A phenylalanine ends the target chain, an aromatic ring at the very C-terminus, sharing its patch of surface with a tryptophan, a tyrosine and several prolines. The target was acetolactate synthase from Marivivens, possibly a single domain of it, and the binder was a nanobody. Nothing was measured experimentally; all structures and binding effects are computational predictions.

Target: MPSGLSVTLHEVIAEEGLTRFRFIAPAIADLDYADVSADIATLCETVAIPSLDEGVEQVVISLSAEIVPFGETAPEITQFFDPFVIEDGRCMWEPF

Starting nanobody: QVQLQESGGGLVQAGGSLRLSCAASGSDISEYVMGWYRQAPGKEREFVAAIADDVRIKYADSVKGRFTISRDNAKNTVYLQMNSLKPEDTAVYYCAVRPLRYGLTVYWGQGTQVTVSS

Backbone model:
């Protein structure tokens, strides 16, 4: 990873047109978004893109310091999320 | 809970400039993606610009080169500098934020009117 971060893919959730790639990276517990934003983009390009089914137009990449079940809120656990739109086989950051 | 207060809207002649401000309270803006949307009468709300860090900035094609988004963490405020304004920029401009952490919920300001006369 660009930051030297070690990450493990924990879960992939496929929804219609959108796929969520959920990663665990314990070291982010003490990091800020600016420390890992390039890693998130790299995970989209290198892990998500090769794994996508045809017709998927959106990807959400998440990093979490610990496992948090999908749909649960754990404000004490560090997490970062970025959505992307897939254009021409590339991840384009979607700010909102 | 974050609260947003927009200011800086008004009436301006085409070719003029305005600077919008969005002051946040209740949370540190460094923990959010900050941005601006606009909505003209009879149209859907439209993305304008967003900022998350020094290198994570996005603009709508219609405003590139004319609008600049910036932030001042010490003042907990995000800005939209609007130059070379056109009548088609007339809209209510909304400040928007979403957390970098803890979900993807978007919080909206109340909006500020920008009117560009020809």

Numbering runs sequentially along each chain, without an antibody scheme. Every mutation was in the binder, and each step was compared with the parent sequence, the best design up to that point.

## Step 1: position 101

Arg101→Lys exchanged one positive side chain for another in CDR3. The starting nanobody could not be placed reliably on the target, so Arg101 had no assignable partners. The mutation made predicted binding about the same. The placement remained uncertain, and the parent sequence was kept.

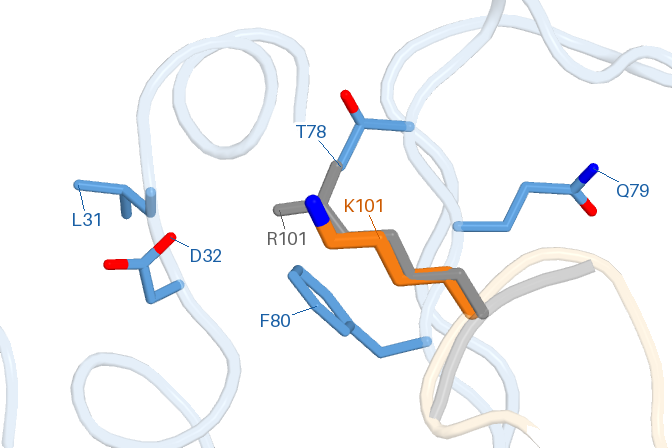
Arg101→Lys near target Leu31, Asp32 and Phe80, with the old side chain gray, the new one orange and target residues blue. Here and below, any dashes link polar atoms that lie close in one sampled model; the discussion ignores those that don't recur across predictions.

## Step 2: two CDR3 leucines

Leu100→Val/Leu104→Ile replaced two leucines, likewise without assignable partners. With these mutations, predicted engagement was greatly enhanced, and this became the parent sequence.

A defined complex emerged. Val100 lay against target Tyr33 and made a main-chain hydrogen bond with target Phe81, while Ile104 rested on target Val60 and Pro83. Beta-branched residues favor an extended backbone, which may have helped CDR3 pair with the target strand, though neither mutation could be credited separately.

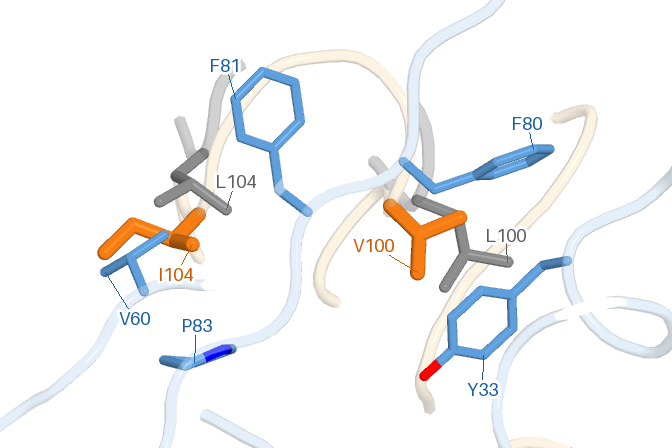
Leu100→Val/Leu104→Ile with target Tyr33, Val60, Phe81 and Pro83.

## Step 3: positions 52, 96 and 104

Consider Ala52→Thr/Ala96→Gly/Ile104→Leu. In CDR2, Ala52 had touched target Trp93; in CDR3, Ala96 had met target Phe96, and Ile104 target Val60 and Pro83. The combination worsened predicted binding and was dropped.

Thr52 and Leu104 kept those partners, but Gly96 only grazed the target's ring. Losing that methyl group may have loosened the fit, although any of the mutations could have contributed.

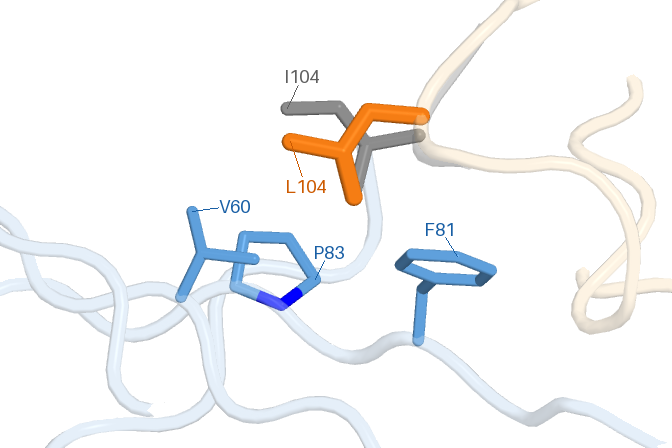
Ile104→Leu with target Val60, Phe81 and Pro83.

## Step 4: position 100

Val100→Ile enlarged the residue that met target Tyr33 and Phe81. The binder bearing it was predicted to stick far worse than the parent sequence.

Ile100 kept both contacts and also reached target Phe80, but binder Glu31 lost touch with target Asp32 and Tyr33. The extra carbon probably nudged CDR1 away, suggesting little spare room here.

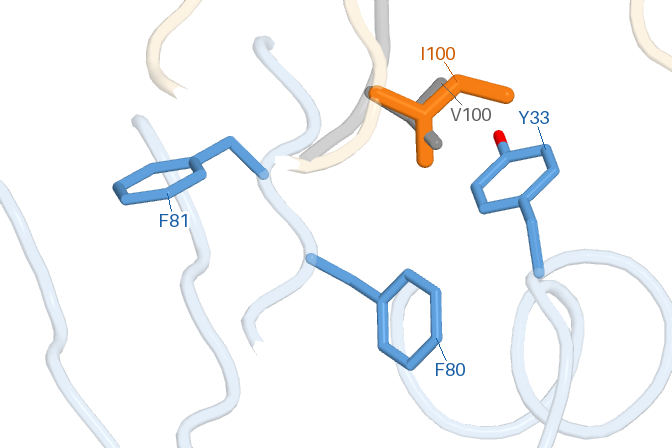
Val100→Ile with target Tyr33, Phe80 and Phe81.

## Step 5: position 55

Val55→Arg changed a CDR2 residue with no persistent target contact. Relative to the parent sequence, it strengthened the predicted association and was carried forward.

Arg55 found no steady partner either, but neighboring Asp54 now lay against target Ala34 and hydrogen-bonded to target Ser37. The benefit was presumably indirect, perhaps a resettling of this acidic loop against the target helix.

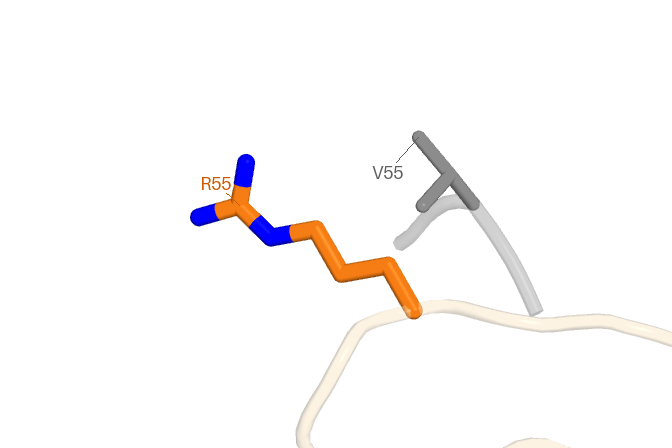
Val55→Arg, with the old binder laid onto the new pose and no target residue close enough to draw.

## Step 6: positions 52, 54 and 104

Ala52→Gly/Asp54→Pro/Ile104→Leu altered the residues facing target Trp93, the helix at target Ala34 and Ser37, and target Val60 and Pro83, respectively. It made predicted binding much weaker.

Gly52 only brushed target Tyr33 and Trp93, Pro54 had no lasting partner, and Leu104 retained only target Pro83. Proline cannot supply aspartate's side-chain hydrogen bond, but the damage may have been shared among the mutations.

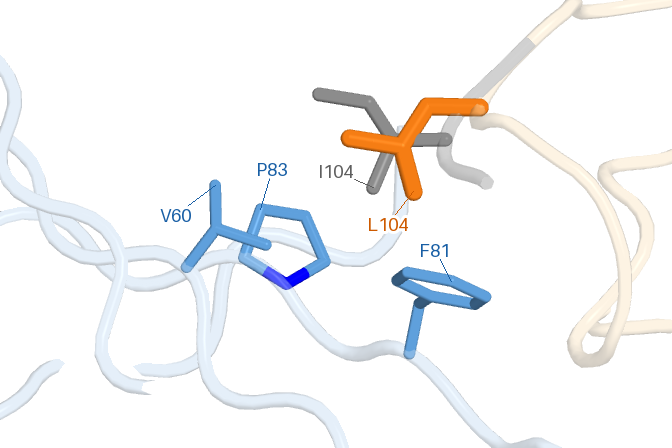
Ile104→Leu beside target Val60, Phe81 and Pro83.

## Step 7: position 104

Ile104→Leu now came by itself, at the contact with target Val60 and Pro83. When the binder took it on, predicted engagement was severely impaired.

Leu104 kept both partners, so the local contacts did not explain this. Farther away, binder Asp54 left the target helix, while Ala52 gained target Tyr33 and Val100 gained target Phe80. The whole nanobody may have tilted slightly.

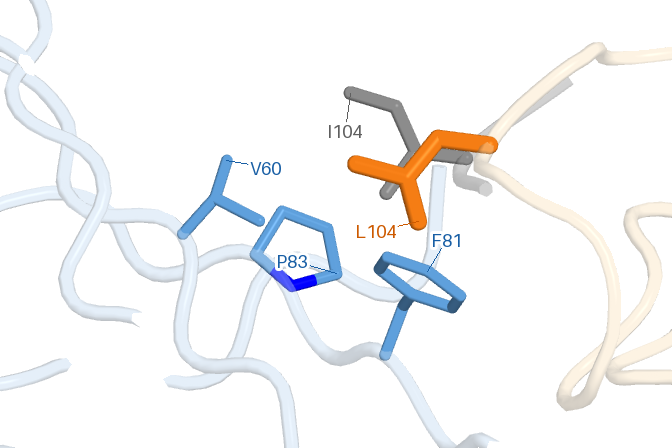
Ile104→Leu as a lone mutation, with target Val60, Phe81 and Pro83.

## Step 8: positions 35, 101 and 102

Next came Gly35→Leu/Arg101→Thr/Tyr102→Ile. In CDR1, Gly35 had skimmed target Phe96. Arg101 had formed a salt bridge with target Asp32, bonded to the backbone of target Leu31 and leaned on target Phe80, while Tyr102 had touched target Pro75. The set greatly worsened predicted binding.

No dependable complex remained. Threonine lacks arginine's reach and charge, and leucine may have crowded the target's terminal ring, but these effects were not separated.

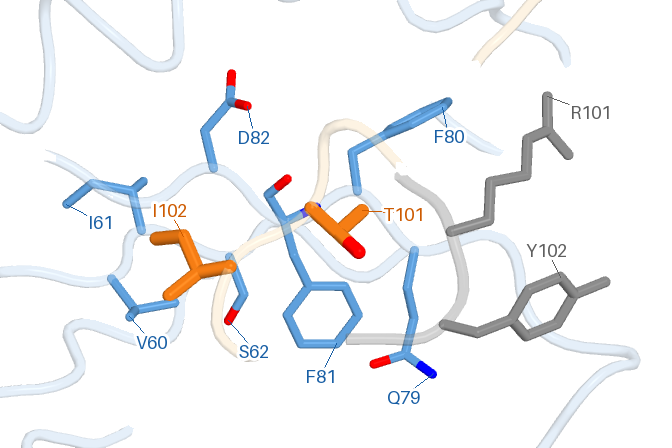
Arg101→Thr/Tyr102→Ile laid onto the earlier pose, with target Gln79, Phe80, Phe81 and Asp82.

## Step 9: positions 31, 102 and 104

In Glu31→Asp/Tyr102→Arg/Ile104→Leu, the old Glu31 had pressed against target Tyr33 and the like-charged Asp32, bonding to the tyrosine's backbone. Tyr102 had met target Pro75, and Ile104 target Val60 and Pro83. This binder was predicted to stick better than the parent sequence, and it took over that role.

Asp31 still touched target Tyr33 but lost the hydrogen bond, and stayed near target Asp32 without pressing on it. Arg102 only grazed target Pro75 and Phe81, Leu104 kept its partners, and binder Asp54 gained target Tyr33. A shorter acid, or added positive charge against this acidic target, may have helped. Given step 7, the effect of Leu104 apparently depended on its context.

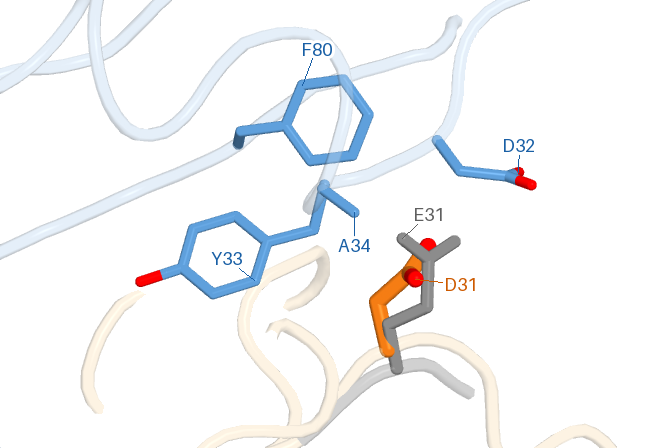
Glu31→Asp with target Asp32, Tyr33, Ala34 and Phe80.

## Step 10: position 96

Ala96→Phe put a ring where the binder's methyl group had met target Phe96. Relative to the parent sequence, it sharply weakened the predicted association.

The nanobody no longer docked convincingly. Most likely the target's ring already filled this space and left no room for another.

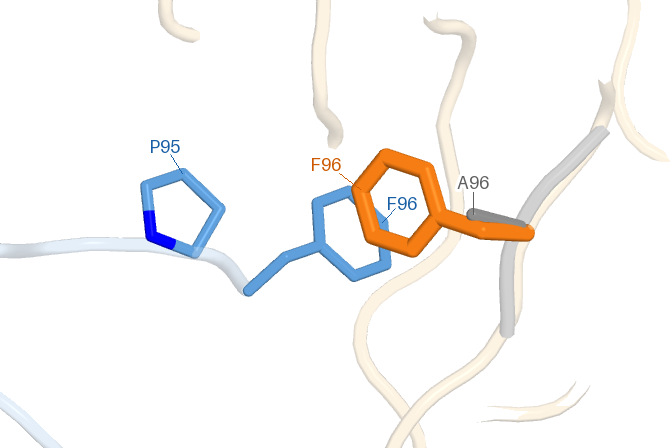
Ala96→Phe laid onto the earlier pose, with target Pro95 and Phe96.

## Step 11: position 52

Ala52→Thr, this time alone, enlarged the residue against target Trp93. It made predicted binding much weaker.

No reliable placement survived. A branched, polar side chain probably fitted poorly against the indole, though Thr52 had still reached it in the different background of step 3.

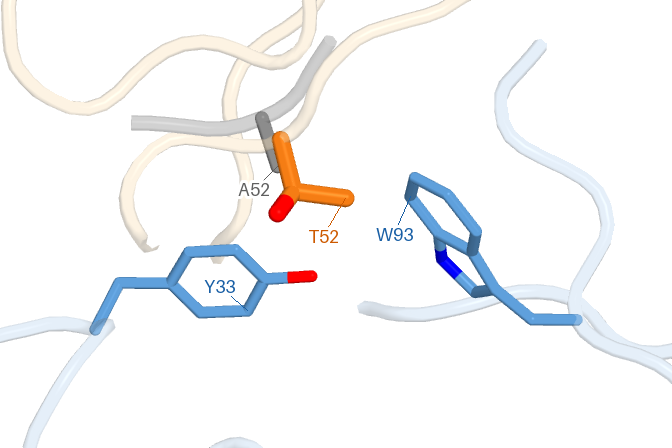
Ala52→Thr laid onto the earlier pose, with target Tyr33 and Trp93.

## Step 12: positions 100 and 101

Val100→Thr/Arg101→Phe changed the valine at target Tyr33 and Phe81 and the arginine at target Leu31, Asp32 and Phe80. With this pair, predicted engagement was badly impaired.

Thr100 kept valine's contacts, whereas Phe101 merely brushed target Gln79 and Phe81. Binder Asp31 and Asp54 both slipped off target Tyr33. The missing salt bridge was a plausible cause, though threonine's polarity may also have mattered.

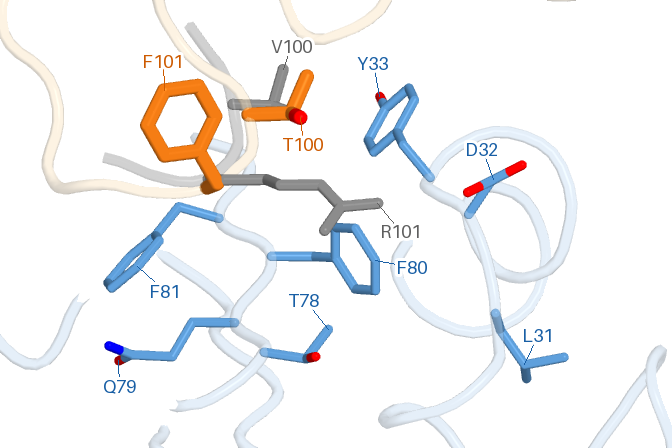
Val100→Thr/Arg101→Phe with target Leu31, Asp32, Tyr33, Gln79, Phe80 and Phe81.

## Step 13: positions 56 and 58

Consider Arg56→Lys/Lys58→Leu in CDR2. Arg56 had hydrogen-bonded to target Tyr33, formed a salt bridge with target Asp82 and lain on target Trp93. Lys58 had bonded to that tryptophan's backbone and touched target Pro95. The pair left predicted binding roughly unchanged, and the parent sequence stayed.

Lys56 still covered target Trp93 and Leu58 target Pro95, but their polar contacts vanished, as did binder Asp54's hold on the helix. Nonpolar contact may have mattered more here than those bonds.

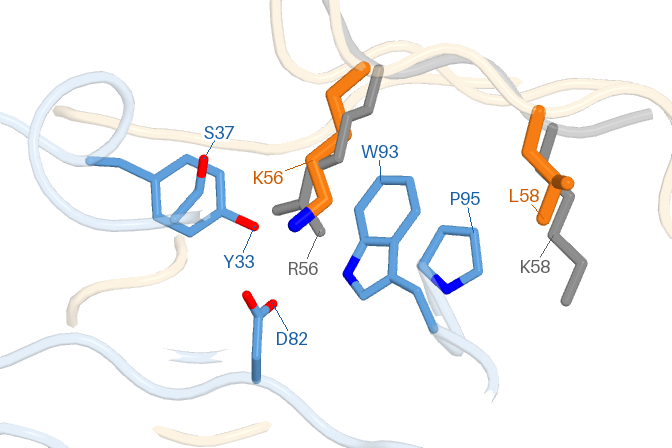
Arg56→Lys/Lys58→Leu with target Tyr33, Asp82, Trp93 and Pro95.

## Step 14: positions 34 and 54

Met34→Ile/Asp54→Met changed a CDR1 residue that skimmed target Phe96 and the aspartate at target Tyr33, Ala34 and Ser37. The binder bearing both was predicted to stick far worse than the parent sequence.

Ile34 remained marginal and Met54 found no stable partner. Binder Asp31 also left target Tyr33, and Arg101 lost its bond to target Leu31. Since step 13 had tolerated losing Asp54's contacts, this wider shift may have been the real cost.

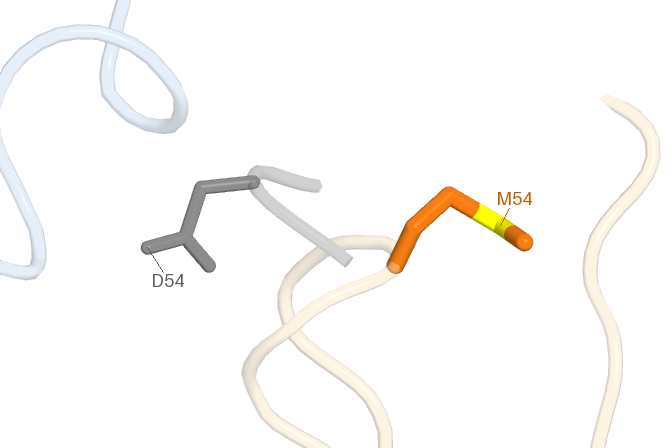
Asp54→Met, with the old binder laid onto the new pose and no target residue near enough to draw.

## Step 15: positions 56, 98 and 103

Arg56→Ile/Arg98→Val/Gly103→Arg removed two arginines that had paired with target Asp82. Arg98, in CDR3, had also bonded to the backbones of target Phe81 and Pro95 and touched target Pro83 and Phe96, while Gly103 had grazed target Phe81. Relative to the parent sequence, the set greatly weakened the predicted association.

The complex became undefined. Valine could hardly replace Arg98's network, making that a likely contributor, though it was not isolated.

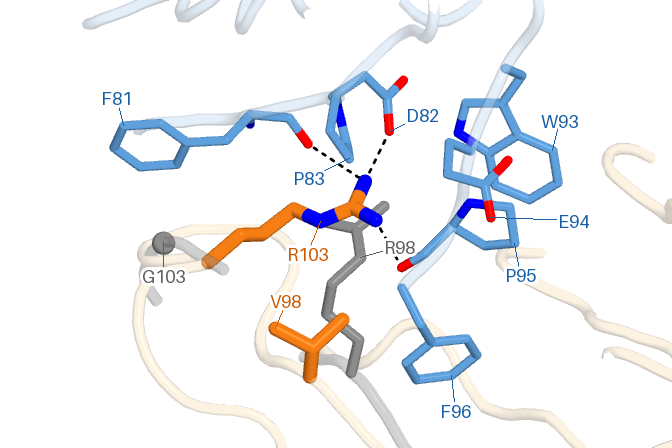
Arg98→Val/Gly103→Arg with target Phe81, Asp82, Pro83, Pro95 and Phe96.

## Step 16: positions 53, 54 and 101

Asp53→Asn/Asp54→Gln/Arg101→Val neutralized three charges. Both aspartates had touched target Tyr33, Asp54 also reaching target Ala34 and Ser37, and Arg101 had engaged target Leu31, Asp32 and Phe80. The mutations made predicted binding much weaker.

Asn53 just reached target Ala34, Gln54 had no steady partner, and Val101 kept only target Phe80. Losing polar anchors in two loops at once probably loosened the interface.

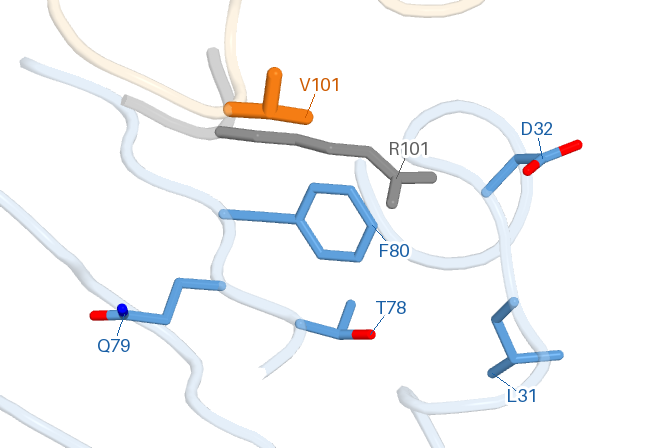
Arg101→Val with target Leu31, Asp32 and Phe80.

## Step 17: positions 50, 100 and 103

Ala50→Leu/Val100→Ala/Gly103→Thr changed the CDR2 alanine against target Pro95 and Phe96, the valine at target Tyr33 and Phe81, and the glycine skimming target Phe81. With these mutations, predicted engagement was heavily impaired.

No trustworthy arrangement was found. Leucine may have crowded the target's tail while alanine underfilled the space beside target Tyr33, but the individual effects were unresolved.

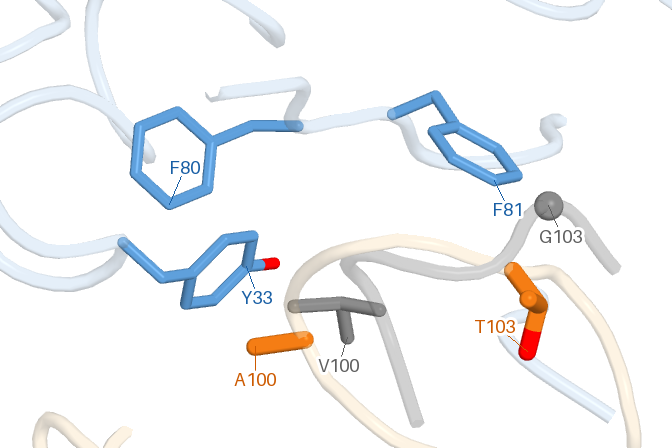
Val100→Ala/Gly103→Thr with target Tyr33, Phe80 and Phe81.

## The resulting design

The best design overall came from step 9. It carried Glu31→Asp/Val55→Arg/Leu100→Val/Tyr102→Arg, with position 104 back at its original leucine. It was predicted to bind far better than the starting nanobody, with a moderately confident interface.

Final nanobody: QVQLQESGGGLVQAGGSLRLSCAASGSDISDYVMGWYRQAPGKEREFVAAIADDRRIKYADSVKGRFTISRDNAKNTVYLQMNSLKPEDTAVYYCAVRPVRRGLTVYWGQGTQVTVSS

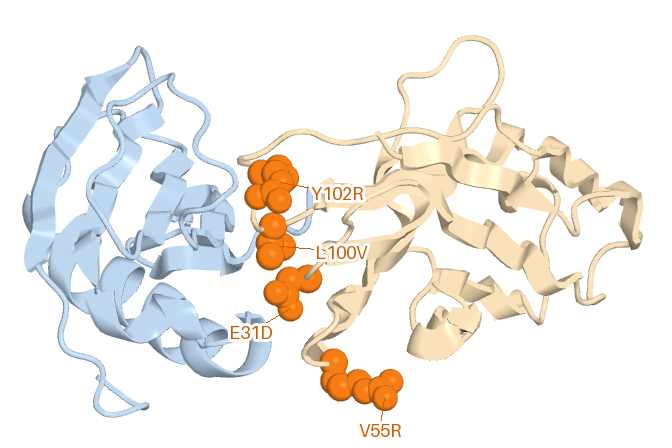
The whole final complex, with the target pale blue, the binder pale orange and side chains differing from the start as orange spheres.

## What this target wants

The predictions favored a snug, nonpolar cradle for target Trp93, Pro95 and Phe96, formed by binder Val33, Tyr37, Phe47, Ala50, Ala52, Ala96 and Val106. Alanine suited positions 52 and 96, where single enlargements were very costly and glycine appeared only in poorer combinations.

Along the target strand, they favored valine at binder position 100, its backbone paired with target Phe81, and an aliphatic residue at 104 over target Val60 and Pro83, with isoleucine or leucine preferred according to context. Arg98 and Arg101 answered target Asp82 and Asp32, although the evidence for keeping them came from combined mutations.

At the target helix, the predictions favored binder Asp54, with Arg55 apparently helping indirectly. Positions 56 and 58 tolerated lysine and leucine together, which kept target Trp93 and Pro95 covered. The changes they disfavored were added bulk in the cradle or at position 100, and sets that stripped charge from Asp54 or from the CDR3 arginines at 98 and 101.